Editing an antibody Fv against a Succinivibrionaceae pullulanase

The target was a pullulanase from Succinivibrionaceae, possibly just one domain of it: MNSTKKMMITSVAAVFLLSSCSSNNAPVASLVPGGFSINEKAVYLRGEMNDYEVSESYRLRKDDEDTYCTVATLRADWAPYKFKFADADWSDGSNFGYRNPPGILHEGSAPVELSANSKFEEISFYPKSDGVYRFCLIKDDNRFFASVQKTSHRSLLSMAQLMKLSKAN

The starting binder was an antibody Fv, with 227 residues across its heavy and light variable domains: VH: EVQLQESGPGLVKPSQSLSLTCTVTGYSIADFLSGNWLRQLPGNKLEWMGYILVFDIPLYNPSLKRRISITRDTSKNQFFLQLNSVTTEDTATYYCARSTFLDYFIKWYWGQGTSVTVSS VL: DIQMTQTTSSLSASLGDRVTISCRASQDIDEDLNWYQQKPDGTVKLLIYYADNLESGVPSRFSGSGSGTDYSLTISNLDQDDIATYFCQQDEDYPLTFGGGTKLEIK

Modelled complex:
Amino acid sequence: MNSTKKMMITSVAAVFLLSSCSSNNAPVASLVPGGFSINEKAVYLRGEMNDYEVSESYRLRKDDEDTYCTVATLRADWAPYKFKFADADWSDGSNFGYRNPPGILHEGSAPVELSANSKFEEISFYPKSDGVYRFCLIKDDNRFFASVQKTSHRSLLSMAQLMKLSKAN
Amino acid sequence: EVQLQESGPGLVKPSQSLSLTCTVTGYSIADFLSGNWLRQLPGNKLEWMGYILVFDIPLYNPSLKRRISITRDTSKNQFFLQLNSVTTEDTATYYCARSTFLDYFIKWYWGQGTSVTVSS
Amino acid sequence: DIQMTQTTSSLSASLGDRVTISCRASQDIDEDLNWYQQKPDGTVKLLIYYADNLESGVPSRFSGSGSGTDYSLTISNLDQDDIATYFCQQDEDYPLTFGGGTKLEIK
Repeated sequence: MNSTKKMMITSVAAVFLLSSCSSNNAPVASLVPGGFSINEKAVYLRGEMNDYEVSESYRLRKDDEDTYCTVATLRADWAPYKFKFADADWSDGSNFGYRNPPGILHEGSAPVELSANSKFEEISFYPKSDGVYRFCLIKDDNRFFASVQKTSHRSLLSMAQLMKLSKAN
Repeated sequence: EVQLQESGPGLVKPSQSLSLTCTVTGYSIADFLSGNWLRQLPGNKLEWMGYILVFDIPLYNPSLKRRISITRDTSKNQFFLQLNSVTTEDTATYYCARSTFLDYFIKWYWGQGTSVTVSS
Repeated sequence: DIQMTQTTSSLSASLGDRVTISCRASQDIDEDLNWYQQKPDGTVKLLIYYADNLESGVPSRFSGSGSGTDYSLTISNLDQDDIATYFCQQDEDYPLTFGGGTKLEIK
């Protein structure tokens, strides 16, 4: 175990984490190859940050068991950013929006529960500062949740390095 | 040895677009973490302009107000800068650079630099 | 944005001297600070990463120190090849930012 590596990364508490985000300032950068799909349909981050564009750059990818993430650059002075997780065709079963209003996320908020059969239930996210933000869809049995968390330069490069190593396997 | 080399026109007229190419040798850009563009403005003012990440996700300096686009072509082992609607204030030496991440350390390796003048 | 300040823009010294170049961040950058050497021909090389780690191939007479908001580059036994402009850079948060540079000249 490379305790120096863990100690250097885990001393940063301002990064994205699952239910265990409080330990050792660790950014969670657990990535695996392959995109997230529902009923053989790729699922993307689609919202005001990318003009709802379908792009491989915004495809959700496995970050941990039952957690699928991508990143986007946001500006605080353009808040809020409305978004959903959806396939290219906004298909029933793979069109994720908030289950219960108001569908609002702030930095540090608890995850928002999603419906996979959304029509117009966009989540609104309020970044406090300019930067790169990690958008995650979290699956818990038959329930889905959305979370958004700011990432640091070091945490982003750490995530990218892990994904590069996974691709080489 | 990994090497980065900038290329493109040295003179661009105001209101046009500036296009630069970073050619990488000794390493596949499909496998690098990030390809960056930087510039040195008059008065030793270094500015990070943005990057393109390993998943083709760009991040740009807000100061460039969506005038900037960074892309890559892994088949040519190149990445590119486009800066739209240039003014004389965009006169600078432009550098490409790559970032590495090893044992939790971030390191930067710069290209050679290319001078660009924006003038009528 | 994190502002990086090098208050000394120009520094003159003699061969064999020990010089110290300072860099201050507007907020704590958790030692995410690099030092670069820019030669007169415009080439830029990494000297120090993560505040005090010497890059491979850089002479041991270069050293870095500091924490929080205050950082320093020290060049011992100054050599003719050290005539350059020295920049600090934070890579803690976006946008990534640089100090204004310190030009080192030999008397």

Binder residues carry the prefix H: or L: for the heavy or light chain, and residues without a prefix belong to the target. Numbering runs sequentially along each chain and follows no antibody scheme.

The site centred on a helical stretch near the end of the target sequence, where polar H153 and R154 led into the hydrophobic L156, L157, M159, A160 and M163. It also took in strand residues such as V71, T73 and V132, and the charged loop residues R75, D77 and D130.

All structures and changes in binding described here were computed by a model, with nothing measured at the bench. A script chose the edits and applied each step to the running best, beginning with a design that the model could not place reliably on the target.

1. H:F101W, in CDR-H3, made the design less likely to bind, by the model. The edit enlarged a phenyl ring to an indole, but neither version had a dependable position on the target, so there were no contacts to explain the difference. The starting design remained the running best.

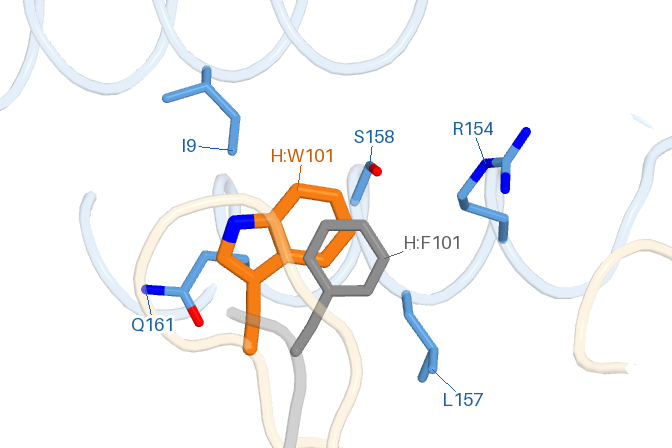
H:F101W near target R154, L157, S158 and Q161, with the old side chain in gray, the new one in orange and target residues in blue. Only one of the repeated predictions is pictured each time, with dashes for its possible hydrogen bonds; the text follows the consensus of the predictions, so the two can differ.

2. H:P58T, in CDR-H2, was predicted to be advantageous. The binder now settled into a defined pose, with a backbone hydrogen bond from H:T58 to T73 on a target strand. Proline restricts the backbone and lacks an amide hydrogen, so replacing it may have let this segment line up against the strand. The edit was carried forward.

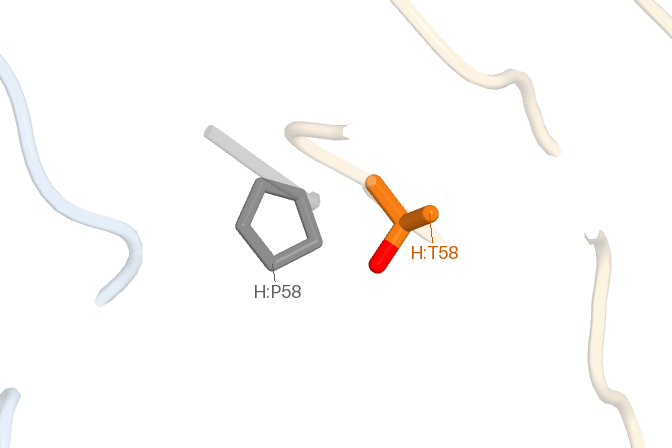
The H:P58T edit, with no target residue near enough to be drawn.

3. With H:L53W and H:F55L together in CDR-H2, the modelled interaction got much weaker. In the running best, H:L53 lay against L156 and H:F55 against M163 and K167, whereas the variant could no longer be placed with confidence. Tryptophan may have crowded a spot suited to leucine, or the smaller residue at H:55 may have given up useful surface. Their effects could not be separated, and both were dropped.

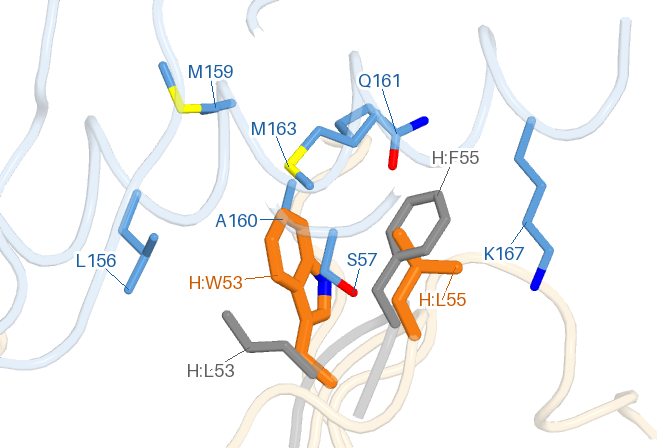
H:L53W and H:F55L laid onto the earlier design's pose, near target S57, L156, M163 and K167.

4. H:D103I, in CDR-H3, was predicted to be severely damaging. The aspartate had made no consistent contact with the target, yet with isoleucine the model lost its settled pose. Direct contacts did not explain this, although a branched hydrophobic residue might have altered the shape of the loop. H:D103 stayed.

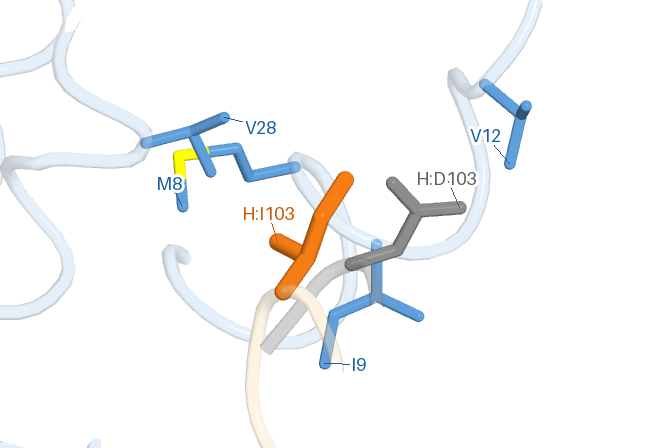
H:D103I overlaid on the earlier design's pose, with target M8, I9, V12 and V28.

5. H:Y104H in CDR-H3 and L:D32E in CDR-L1 left the modelled interaction about as strong as before. The histidine kept the tyrosine's backbone hydrogen bond to R154 but lost its packing there, while the longer glutamate kept the salt bridge to R154 and also leaned on it. Elsewhere, H:W108 gained contact with H153 and L:Y50 lost contact with R154. The polar links survived and the packing changes seemed to balance out. Neither edit was adopted.

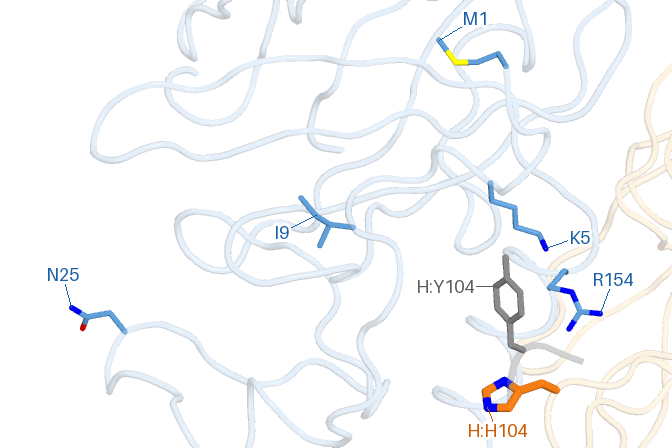
H:Y104H with target M1, K5, I9, N25 and R154.

6. L:E31D, in CDR-L1, was predicted to be tolerated, with no real gain or loss. Neither the glutamate nor the aspartate held a lasting contact with the target, so shortening the side chain while keeping its charge probably changed little at the interface. The running best was unchanged.

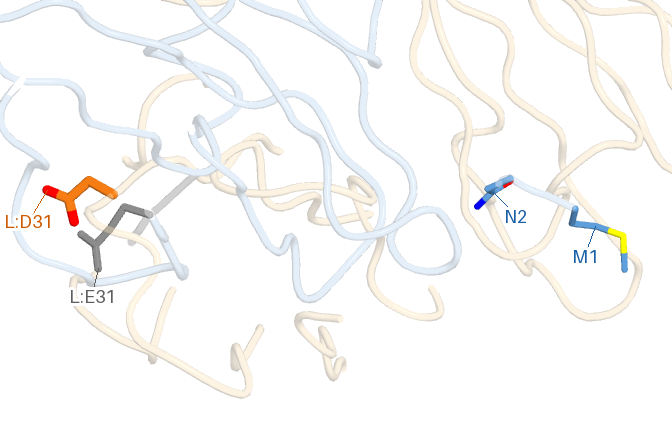
L:E31D beside target M1 and N2.

7. After H:F105Y in CDR-H3 and L:D32Y in CDR-L1, the design was about equally likely to bind, by the model. H:Y105 rested on K6, where phenylalanine had had no regular partner, and L:Y32 replaced the salt bridge to R154 with a hydrogen bond and packing. The pose also shifted, bringing H:Y51 and H:L53 onto L157 and H:I57 onto M163. In exchange, H:F101 left L157, and R154 lost both its hydrogen bond with the H:Y104 backbone and its contact with L:Y50. This looked like an even trade, and the pair was not kept.

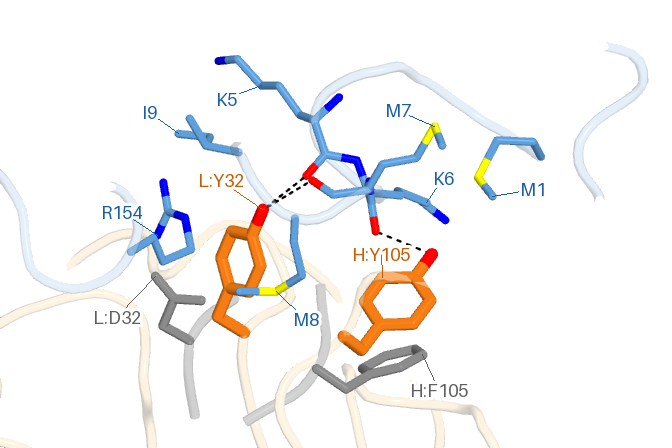
L:D32Y and H:F105Y among target residues including K5, K6, M7 and R154.

8. The modelled interaction got weaker with H:F101G in CDR-H3. The phenylalanine had covered R154, L157 and S158 on the target helix, and the glycine variant had no trustworthy placement. Glycine removes the side chain and loosens the backbone, and either could have mattered. Together with step 1, this suggested that the position needed some bulk but not the most available, although tryptophan had been tried on a different background. The edit was discarded.

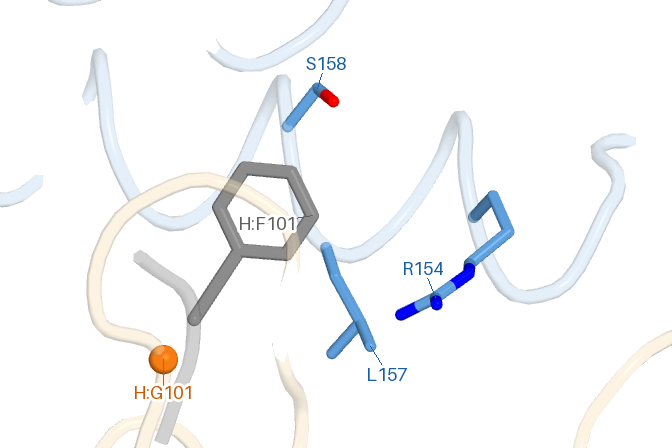
H:F101G facing target R154, L157 and S158.

9. H:F32Y in CDR-H1 and H:F101Y in CDR-H3 made the design more likely to bind, by the model. Each added a hydroxyl to an existing ring. Position H:32 only grazed K164 before and after, while H:Y101 stayed on L157 and S158 but let go of R154. H:L33 lost contact with L157, and framework residue H:R66 formed salt bridges with D77 and D130. Those charge pairs may have supplied the gain, but neither edit could be credited alone. Both entered the running best.

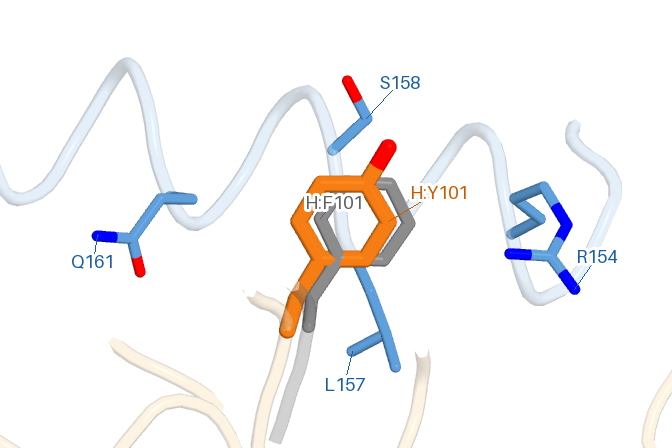
H:F101Y alongside target R154, L157, S158 and Q161.

10. H:W108Y, in CDR-H3, was predicted to be damaging. Both rings made only glancing contact with H153, so the local contacts explained little. The visible loss was the salt bridge between H:R66 and D130, which hinted that the larger ring helped set how the whole Fv sat on the target. The tryptophan was retained.

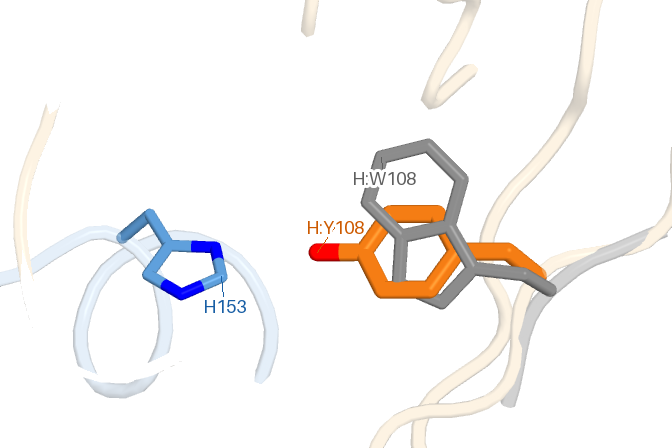
H:W108Y near target H153, with the old binder laid onto the new pose.

11. With H:V54F, in CDR-H2, the modelled interaction got stronger. Valine had reached only A160, whereas phenylalanine spread across V71, M159, A160 and M163. A larger nonpolar side chain plausibly filled this hydrophobic patch between strand and helix more completely. Elsewhere, H:Y32 met M163, H:Y101 returned to R154 and H:S99 formed a hydrogen bond to H153, while L:L96 eased away from H153. This became the running best.

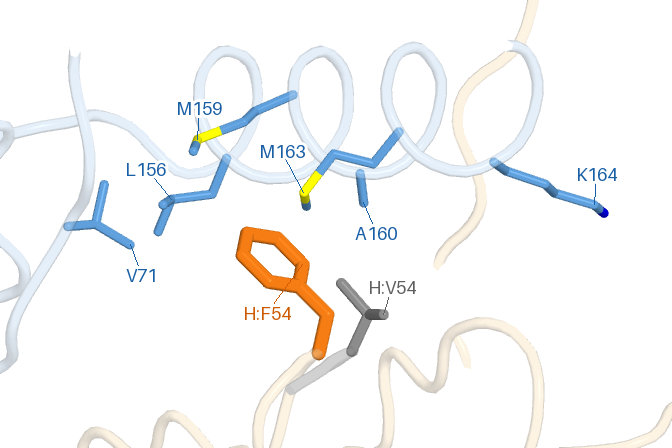
H:V54F with target V71, L156, M159, A160, M163 and K164.

12. L:L96K, in CDR-L3, left the design far less likely to bind, by the model. The leucine had merely brushed H153, but with lysine no convincing pose remained. This part of CDR-L3 usually lies where the heavy and light domains meet, so a partly buried charge may have disturbed their pairing or the space around H153. The edit was rejected.

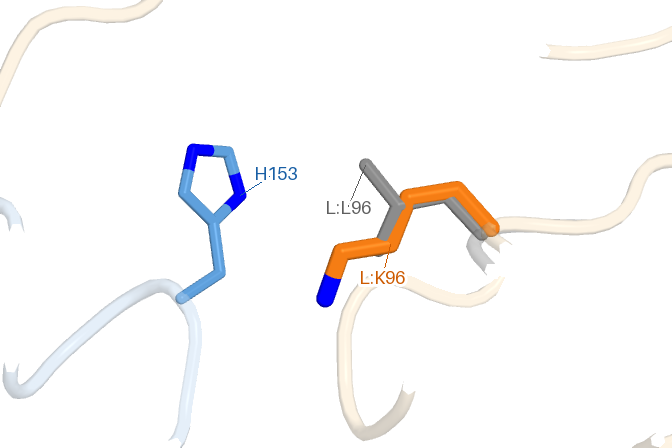
L:L96K next to target H153.

13. L:Y94E, also in CDR-L3, was predicted to be highly advantageous. Tyrosine had pressed against S152, H153 and L156 and made a hydrogen bond to the backbone of H153. Glutamate gave up that packing but still bonded to the backbone. H153 gained a hydrogen bond with H:S34 and contact with L:D91, though it lost H:I106, and H:Y32 and H:Y101 withdrew from M163 and R154 respectively. The slimmer, acidic side chain may have let H153 settle better between the chains, but the contacts did not fully account for so large a gain. The edit was kept.

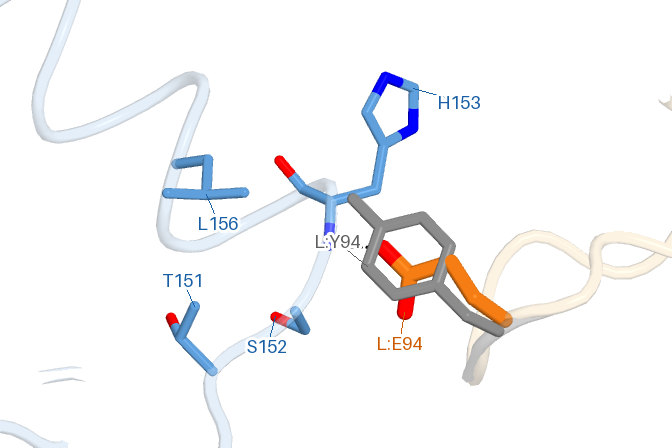
L:Y94E with target T151, S152, H153 and L156.

14. H:S34A, in CDR-H1, weakened the modelled interaction. Removing the hydroxyl removed the hydrogen bond to H153, and alanine only skimmed H153 and L157. Packing was also lost between H:Y104 and R154 and between L:D91 and H153. The serine seemed to help position the histidine in this background, and it stayed.

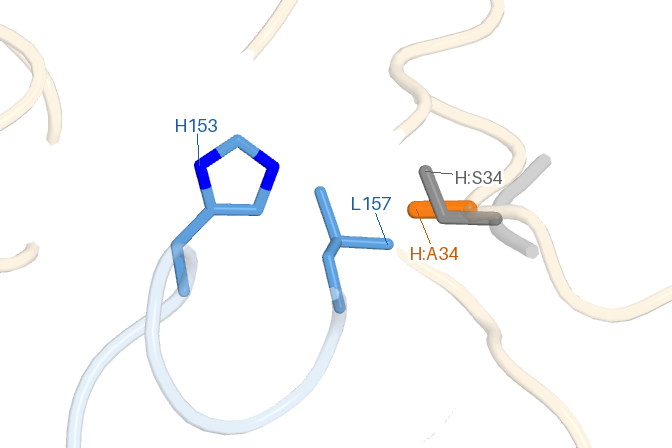
H:S34A beside target H153 and L157.

15. H:S34G in CDR-H1 and H:Y101I in CDR-H3 were predicted to be tolerated together, with little net change. Glycine also lost the hydrogen bond to H153 and made only faint contact with L157. Isoleucine kept the tyrosine's contacts with L157 and Q161, dropped S158 and added a backbone hydrogen bond to Q161, while H:I106 regained H153. The serine's bond was therefore not indispensable: the new contacts may have compensated, or glycine may have fitted better than alanine. The pair was not carried forward.

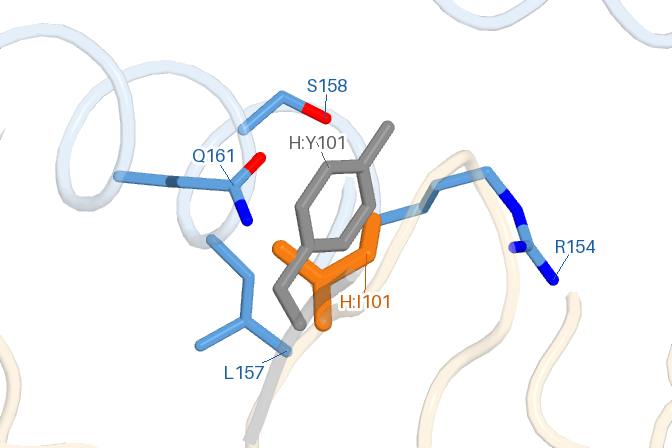
H:Y101I near target R154, L157, S158 and Q161.

The best design overall came from step 13 and carried H:F32Y, H:V54F, H:P58T, H:F101Y and L:Y94E. By the model, it was far more likely to bind than the start, and its interface was predicted with confidence.

Its sequence was: VH: EVQLQESGPGLVKPSQSLSLTCTVTGYSIADYLSGNWLRQLPGNKLEWMGYILFFDITLYNPSLKRRISITRDTSKNQFFLQLNSVTTEDTATYYCARSTYLDYFIKWYWGQGTSVTVSS VL: DIQMTQTTSSLSASLGDRVTISCRASQDIDEDLNWYQQKPDGTVKLLIYYADNLESGVPSRFSGSGSGTDYSLTISNLDQDDIATYFCQQDEDEPLTFGGGTKLEIK

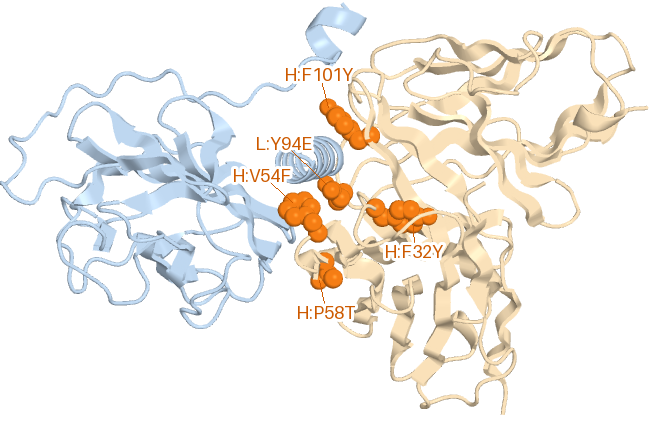
The whole final complex, with the target in pale blue, the binder in pale orange and the side chains that differ from the start as orange spheres.

Against this target, the predictions favored a hydrophobic CDR-H2 spanning helix and strands. H:L53 sat on L156 and L157, the rings of H:F54 and H:F55 met M163, and H:I57 and H:L59 reached V132. The clearest preferences were phenylalanine over valine at H:54, and threonine over proline at H:58, where the backbone bonded to T73. Along the helix by L157, they favored a substantial side chain at H:101, with tyrosine retained and isoleucine tolerated as part of a pair.

Around H153, the predictions favored a mix of rings and polar groups: H:Y51 and H:W108 for packing, and H:S34, L:D91 and L:E94 for hydrogen bonds, with glutamate strongly preferred to tyrosine at L:94. The backbone of H:Y104 held R154. Opposite charges completed the modelled interface, pairing L:D32 with R154, L:D93 with K150, and H:R66 with D77 and D130, though of these only L:32 was ever edited.

The predictions argued most strongly against lysine at L:96, isoleucine at H:103 and the combination of H:L53W with H:F55L. They also disfavored glycine or tryptophan at H:101, alanine at H:34 and tyrosine at H:108. Several of these positions had little or no direct contact when edited, so the predictions favored caution even with residues that seemed to contribute little to the interface.